Side-Chain Swaps in a Minibinder Against an Alpha/Beta Hydrolase

The target is a bacterial alpha/beta hydrolase, or possibly one domain of it: MRDPSFVVEDTAVAVDGRRLSVRRVTPSTVAPGAPTLVFLHEGLGSIGLWKDVPEALCRATGLPAVVYDRLGHGGSDPLRAWPRPVGYLEHEAEHVLPRVLDALGLDRIVLVGHSDGGSIALLYAALRPAGLLGAVTEAAHVFVEPVTLAGIRAARTAFLRGDLRAKLARWHGRNTEGVFWGWNATWLTAPFPGWCMTDRLPSIRCPLLVIQGEADEYGTIAQVEAIVVGVCGPVTPFMVPDCGHVPHHQARAPVLAAMADTVGRWTGTADARRAP

The starting design is a 67-residue minibinder: MRERDFRIFKVFFARQIERLEKQIERKNPSPELIELFRELKEAAESEDFDYKEVRKLIREVRELLAR

Backbone model:
Amino acid sequence: MRDPSFVVEDTAVAVDGRRLSVRRVTPSTVAPGAPTLVFLHEGLGSIGLWKDVPEALCRATGLPAVVYDRLGHGGSDPLRAWPRPVGYLEHEAEHVLPRVLDALGLDRIVLVGHSDGGSIALLYAALRPAGLLGAVTEAAHVFVEPVTLAGIRAARTAFLRGDLRAKLARWHGRNTEGVFWGWNATWLTAPFPGWCMTDRLPSIRCPLLVIQGEADEYGTIAQVEAIVVGVCGPVTPFMVPDCGHVPHHQARAPVLAAMADTVGRWTGTADARRAP
Amino acid sequence: MRERDFRIFKVFFARQIERLEKQIERKNPSPELIELFRELKEAAESEDFDYKEVRKLIREVRELLAR
Repeated sequence: MRDPSFVVEDTAVAVDGRRLSVRRVTPSTVAPGAPTLVFLHEGLGSIGLWKDVPEALCRATGLPAVVYDRLGHGGSDPLRAWPRPVGYLEHEAEHVLPRVLDALGLDRIVLVGHSDGGSIALLYAALRPAGLLGAVTEAAHVFVEPVTLAGIRAARTAFLRGDLRAKLARWHGRNTEGVFWGWNATWLTAPFPGWCMTDRLPSIRCPLLVIQGEADEYGTIAQVEAIVVGVCGPVTPFMVPDCGHVPHHQARAPVLAAMADTVGRWTGTADARRAP
Repeated sequence: MRERDFRIFKVFFARQIERLEKQIERKNPSPELIELFRELKEAAESEDFDYKEVRKLIREVRELLAR
């Protein structure tokens, strides 16, 4: 039977005078000096949209976790404008994330990045920061594909004529329009369709777990191929059958098991692996 | 943990090798490039497959192609 023996605390940090919402998840028993799991949400994501995944991974690994809302998402301060600059993912990785980690006093971490958050994780890893033990990515983009743009165009229809606006409003409130258009307008407006980070991949030396759904509506196996071939460190690909863009929900059991096992090996907590 | 036996590596590297072969065919490749590409193909098909070795060879072939 599951035991929810962890403390969840909501707080905030400031980056460039802008407030970012943060959630800390701390297991009741944490080894001294344990690294922290840092979760990086997708382009339409937020702390809440992870649901119980951070807690489940904390339980399975024995590690504390931090989850934050990027600017314009969830409870964080709103975006000022869209489309975003073509380098916004690089900005998140090279400027925002380091300042979040510093403000929270985190020096030994494992990244868990989904979609945009996966791209951010890889860009951060390419800086070769001293305290990064490894990164888990799900559905990460390292370049824009035609299927990516097609999926983003379909999301516009769902937002304007379907239920996507209402679904996003539950998590983003006042940020709903900004989060959607800050992603949708950005990816569909030149120069972003030409965005590519593959020349950064050879700088990545930390171990990676690279997860992709075989039926992902925003990216093909070409993303995983580029990462596997391009990085210079250890890499474990995981193609998930019958799974779309959100493997931690759509194939929860095998995905969380793979995450927990892999993180356990990177952090020396292999015996702490538990069923999610 | 199952890095050595991931069949997906072989699929990815076969695709990369196919792309490299097409690029080599469009040039007048040096004997060095021809030999390195042959080594890459042999490593990718080896019973002792090591993805790190194959990845390194792919990078070396790409560097020679870029010269």

The site on the target comprises a helix carrying Ile221, Val224, Glu225, Val228 and Val229, a loop from Val231 to Pro234, and a strand from Val235 to Met239. It is largely nonpolar apart from Glu225 and exposed backbone, and the binder meets it with helices 1 and 3. All structures here come from a model, and their effects on binding are computed rather than measured. Each variant is built from the incumbent, the best design so far, and compared with it.

Does Asp5Gln leave binding unchanged? No, predicted binding goes down. The binder's Asp5, early in helix 1, has no lasting contact with the target, yet with glutamine there the model cannot place the binder reliably. Contacts do not explain this, though an aspartate near the beginning of a helix can help stabilize it. The starting design remains the incumbent.

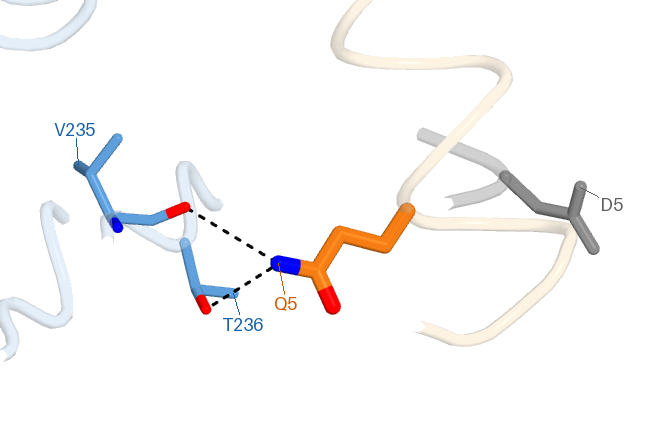
Asp5Gln is shown near target Val235 and Thr236, with the old side chain gray, the new one orange and target residues blue, as in every close-up. These views use one predicted model apiece and draw its polar contacts as dashes; a bond that most other predictions lack is treated as absent in the text.

Could Arg55Gln boost the binder's affinity? No, it is predicted to reduce it sharply. From helix 3, Arg55 lies against target Val229, Val231 and Cys232 and hydrogen bonds to the backbone of Val231 and Gly233. The variant has no dependable bound position. Glutamine is shorter and neutral, so it probably cannot both cover the nonpolar residues and reach the loop's carbonyl oxygens. Arg55 stays.

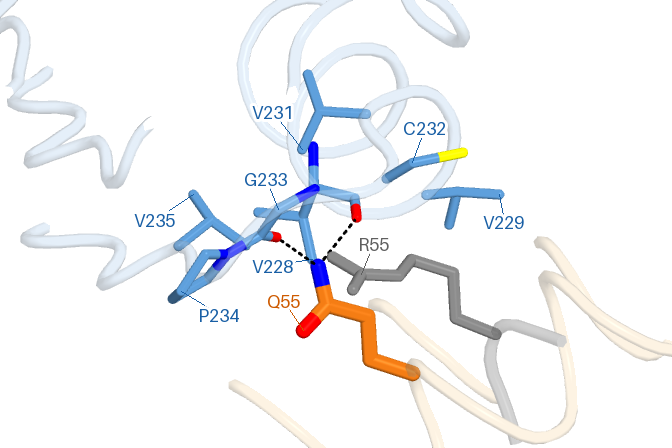
Arg55Gln is shown with target Val228, Val229 and the stretch from Val231 to Val235.

Consider Val54Phe. Does it raise, lower or preserve binding? It lowers modelled binding greatly. Val54, in helix 3 of the binder, makes no regular contact with the target, and the phenylalanine variant cannot be positioned with confidence. No lost contact accounts for this, but a bulky ring may disturb how the binder's helices fit together next to Arg55. The swap is dropped.

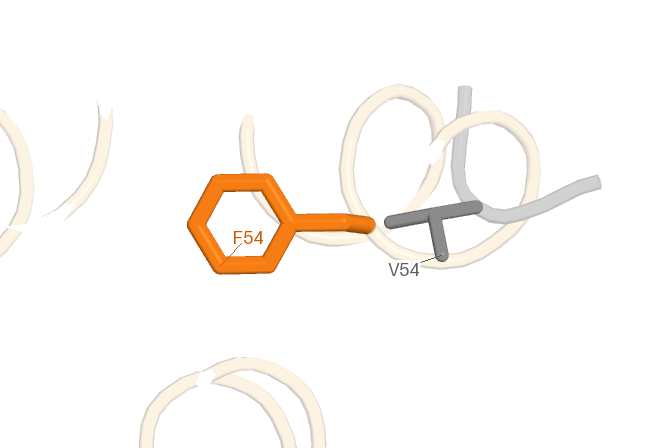
Val54Phe is shown with no target residue near enough to draw.

Does the Phe6Thr variant enhance binding? Yes, it enhances predicted binding. Neither residue at this helix 1 position keeps in touch with the target, and the binder's Ile8 even loses its contact with target Met239, so the contacts leave the gain unexplained. Perhaps a small polar residue is more comfortable here than a large nonpolar ring. This variant becomes the incumbent.

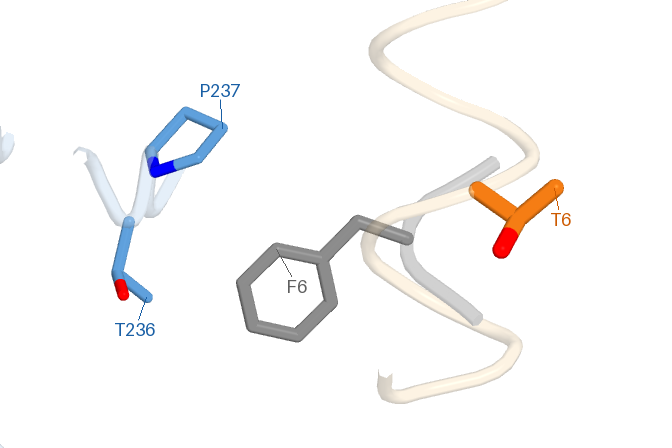
Phe6Thr is shown near target Thr236 and Pro237.

Does Arg2Lys + Arg15Gln leave binding unchanged? No, computed binding falls steeply. Both positions are in helix 1, where Arg2 sits near the like charge of target Arg265 and Arg15 forms a salt bridge with target Glu225. The variant's placement is too uncertain to read contacts from. Lysine keeps the charge at position 2, whereas glutamine cannot form the salt bridge, making Arg15Gln the likelier cause, although the two swaps are not tested apart. Neither is kept.

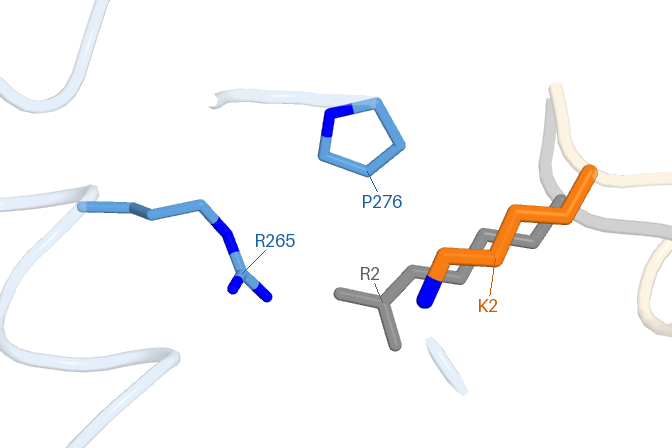
Arg2Lys is shown with target Arg265 and Pro276, the variant overlaid on the earlier design's pose.

Could Arg59Asp strengthen binding? No, it is expected to weaken it. In the incumbent, Arg59 reaches from helix 3 to rest against target Cys232. Aspartate makes no lasting contact, and the binder sits differently on the target. A short, negative side chain is plausibly a poor partner for a loop that presents carbonyl oxygens. The incumbent stands.

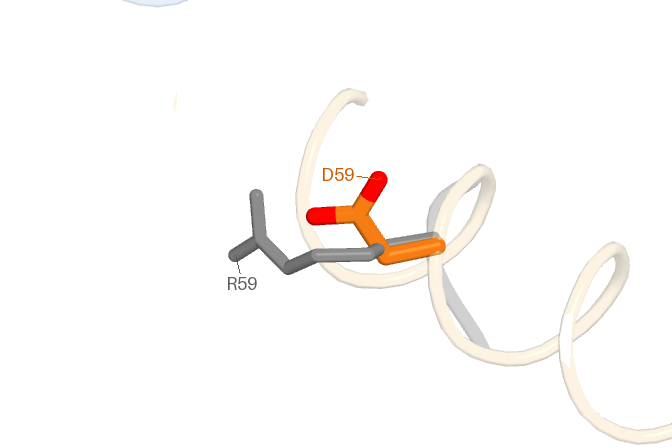
Arg59Asp is shown with the old binder overlaid on the new pose and no target residue within drawing range.

Consider Gln16His + Tyr51Asp. Does it raise, lower or preserve binding? It lowers predicted binding. In helix 1, histidine retains Gln16's contact with target Val229 but not its hydrogen bond to Glu225. In helix 3, Tyr51 lies against target Val235 and hydrogen bonds to its backbone, and aspartate does neither, presumably for lack of reach and nonpolar surface.

Elsewhere, the binder's Phe12 picks up target Pro237 and its Ile58 picks up Val229, while Arg55 no longer rests against Val231 and Cys232. Either swap could be responsible for the decline, and both are discarded.

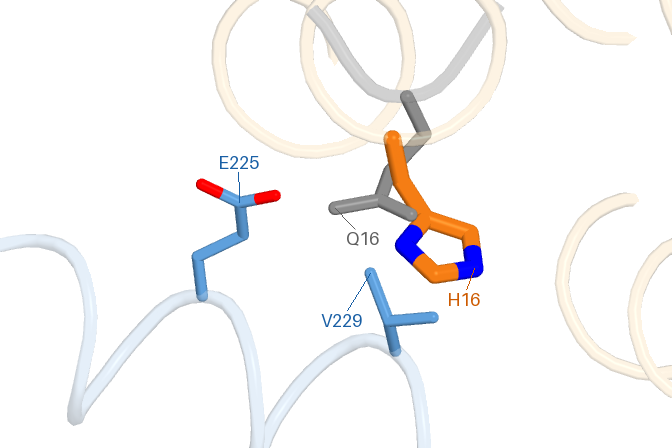
Gln16His is shown with target Glu225 and Val229.

Does the Ile8Leu variant enhance binding? Yes, modelled binding improves. The incumbent's Ile8, in helix 1, touches target Pro237, while leucine touches both Pro237 and Met239. Leucine branches farther from the backbone, which seems to carry its nonpolar bulk farther along the target strand, and it also suits a helix well. The new incumbent carries Phe6Thr + Ile8Leu.

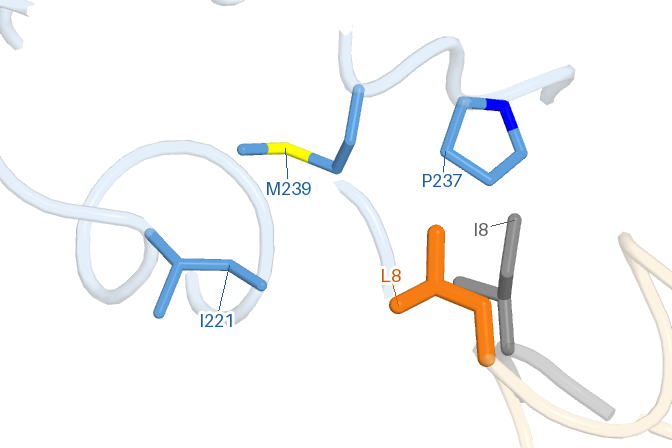
Ile8Leu is shown with target Ile221, Pro237 and Met239.

Does Arg55Lys leave binding unchanged? No, predicted binding drops a long way. Lysine still touches target Val229 and hydrogen bonds to the backbone of Val228 and Val231, but it gives up arginine's bond to Gly233 and its close fit against Val231 and Cys232. The binder's Tyr51 also loses its hold on target Val235. Positive charge alone appears insufficient here, and arginine's broad, flat guanidinium group probably spans the loop in a way a single amino group cannot. Arg55 is retained.

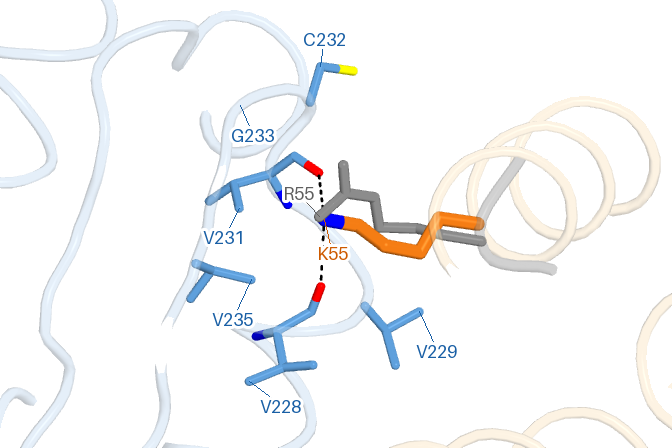
Arg55Lys is shown with target Val228, Val229, Val231, Cys232, Gly233 and Val235.

Could Arg55Gln boost affinity in the design that carries Thr6 and Leu8? No, the model predicts a severe loss. Arg55 still covers target Val229, Val231 and Cys232 and bonds to the loop backbone, and with glutamine the binder again finds no convincing placement. The improvements in helix 1 do not seem to compensate for losing this anchor, and the incumbent is unchanged.

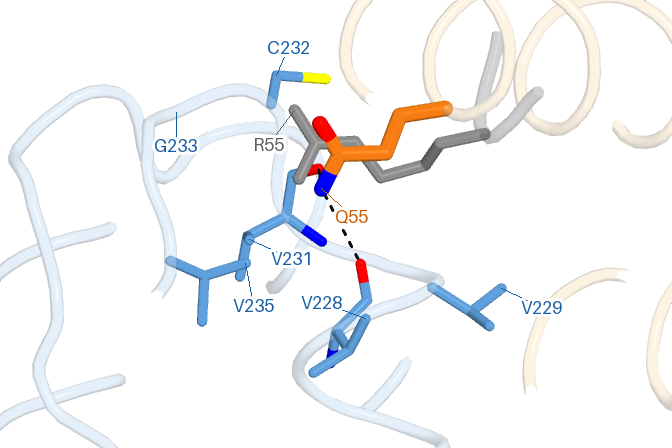
Arg55Gln is shown among target Val228, Val229, Val231, Cys232, Gly233 and Val235.

Consider Arg19Lys. Does it raise, lower or preserve binding? It roughly preserves computed binding. Arg19, in helix 1, forms a salt bridge with target Glu225, while lysine makes no persistent contact. That bridge appears dispensable, perhaps because the binder's Arg15 and Gln16 already engage the same glutamate. With nothing gained, the incumbent keeps Arg19.

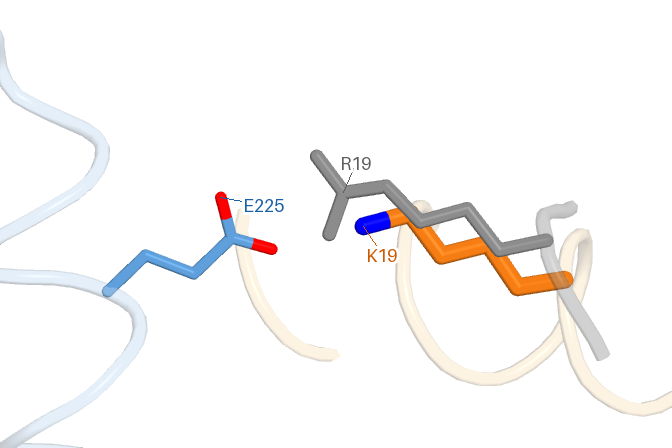
Arg19Lys is shown with target Glu225.

Does the Arg15Asn + Arg62Val variant enhance binding? No, it greatly reduces predicted binding. Arg15 lies along target Glu225 and forms a salt bridge with it, whereas the short, neutral asparagine only grazes it. The binder's Gln16 loses its hydrogen bond to Glu225 as well. In helix 3, Arg62 only brushes target Val229, and valine has no lasting contact.

A new hydrogen bond from the binder's Arg59 to the backbone of target Val231 does not rescue the variant. The weakened grip on Glu225 is the likelier cause, in line with the variant containing Arg15Gln, but again the swap at position 15 is not isolated. Both swaps are dropped.

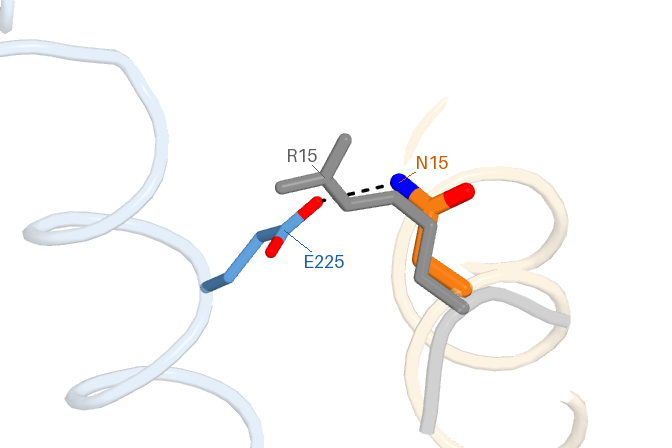
Arg15Asn is shown with target Glu225.

Does Phe12Leu + Gln16Arg leave binding unchanged? No, modelled binding goes up. In the middle of helix 1, leucine keeps Phe12's contacts with target Ile221, Val224, Glu225 and Val228 and adds Pro237. Arginine replaces Gln16's hydrogen bond to Glu225 with a salt bridge while still lying against Val229. Nearby, the binder's Phe13 gains target Val228, and Arg15 comes to rest against Ile221 instead of Glu225, keeping its salt bridge.

A flexible leucine may settle better between the target's helix and strand, and arginine complements the glutamate's charge, but the credit cannot be divided. Both swaps join Thr6 and Leu8 in the incumbent.

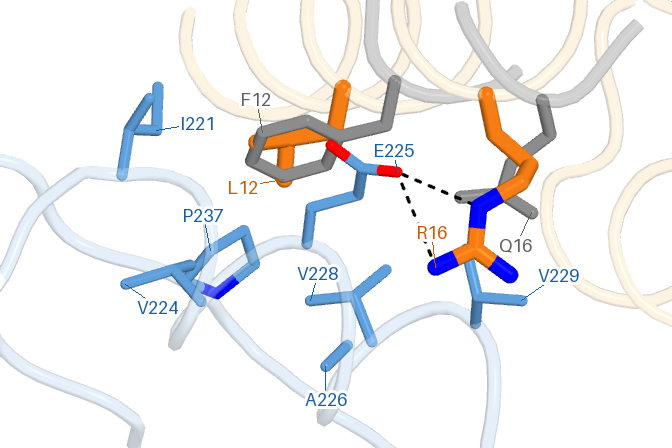
Phe12Leu + Gln16Arg is shown with target Ile221, Val224, Glu225, Ala226, Val228, Val229 and Pro237.

Could Arg55Gln strengthen binding with Leu12 and Arg16 in place? No, it is expected to weaken it drastically. In this incumbent, Arg55 hydrogen bonds to the backbone of target Cys232 as well as Val231 and Gly233, and it keeps its nonpolar contacts. The glutamine variant cannot be placed reliably, which suggests that an extra salt bridge at Glu225 is no substitute for gripping the loop. The swap is rejected.

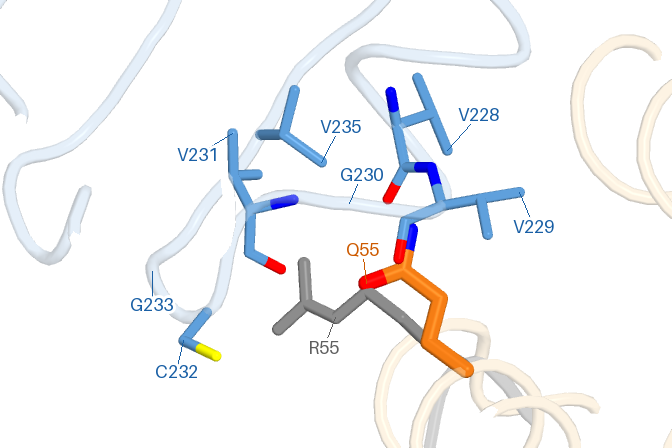
Arg55Gln is shown with target Val228 through Gly233 and Val235, the variant overlaid on the earlier design's pose.

Consider Arg19Lys + Arg55Gln. Does it raise, lower or preserve binding? It lowers predicted binding sharply. The swaps replace the binder arginines that pair with target Glu225 and with the loop backbone, respectively, and no trustworthy bound arrangement emerges. Arg55Gln alone has the same effect on this incumbent, while Arg19Lys was about neutral earlier, so position 55 probably accounts for the loss. Neither swap is carried forward.

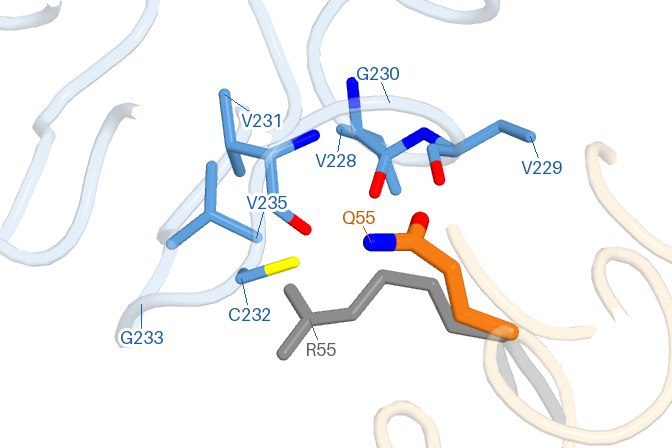
Arg55Gln from this variant is overlaid on the earlier design's pose, beside target Val228 through Gly233 and Val235.

Does the Leu12Val variant enhance binding? No, it reduces computed binding. Valine still meets target Ile221, Glu225 and Val228 but loses leucine's contacts with Val224 and Pro237, and the binder's Arg55 no longer rests against target Val231. Since phenylalanine and leucine both reach Val224, valine is probably too short to fill this space. Leu12 stays.

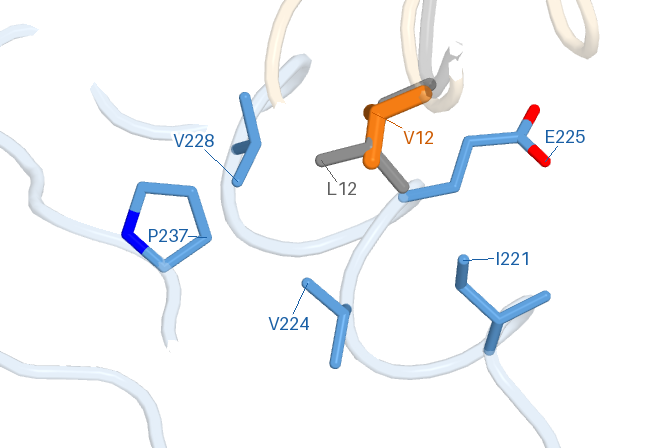
Leu12Val is shown with target Ile221, Val224, Glu225, Val228 and Pro237.

Does Phe9Ile leave binding unchanged? No, predicted binding goes down. From helix 1, Phe9 covers target Val228, Val235 and Pro237, and isoleucine misses Val235. Other binder residues slip too: Leu12 from target Val224, Arg15 from Ile221, and Tyr51 from its snug fit against Val235. The broad ring seems both to cover the strand and to help seat its neighbors. The incumbent keeps Phe9.

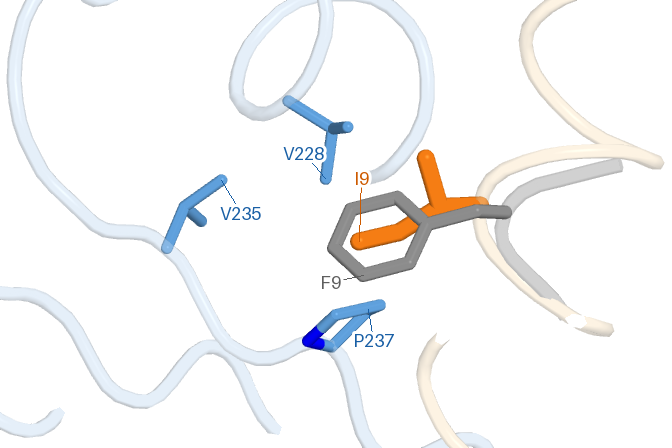
Phe9Ile is shown with target Val228, Val235 and Pro237.

The best design overall carries Phe6Thr + Ile8Leu + Phe12Leu + Gln16Arg. It is predicted to bind far better than the starting design, and its interface is modelled with confidence. Its sequence is: MRERDTRLFKVLFARRIERLEKQIERKNPSPELIELFRELKEAAESEDFDYKEVRKLIREVRELLAR

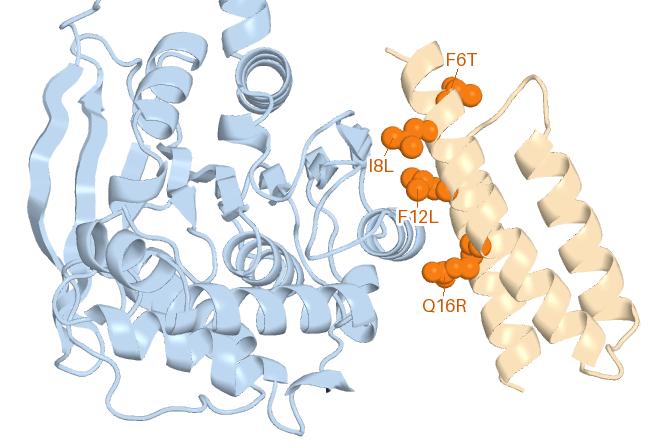
The whole final complex is shown with the target pale blue, the binder pale orange and side chains that differ from the start as orange spheres.

Against this target, the predictions favor a nonpolar face on the binder's helix 1. Leucine at 8 reaches along the target strand from Pro237 to Met239, phenylalanine at 9 covers Val228, Val235 and Pro237, and leucine at 12 fills the space between the target's helix and strand. Phe13 and, from helix 3, Ile58 add cover over target Val229, though neither is varied.

They also favor positive charge around target Glu225, supplied by binder arginines at 15 and 16, although the evidence for each comes from paired swaps. Position 19 tolerates lysine. The clearest preference is for arginine at binder position 55, long enough to lie over the target loop and able to bond along its backbone, with Tyr51 holding target Val235 nearby.

The predictions argue against glutamine or lysine at 55, valine at 12, isoleucine at 9, aspartate at 59 and, less certainly, neutral residues at 15 or aspartate at 51. Binder positions without lasting target contact matter too: the model prefers threonine to phenylalanine at 6, aspartate to glutamine at 5, and valine to a bulky ring at 54.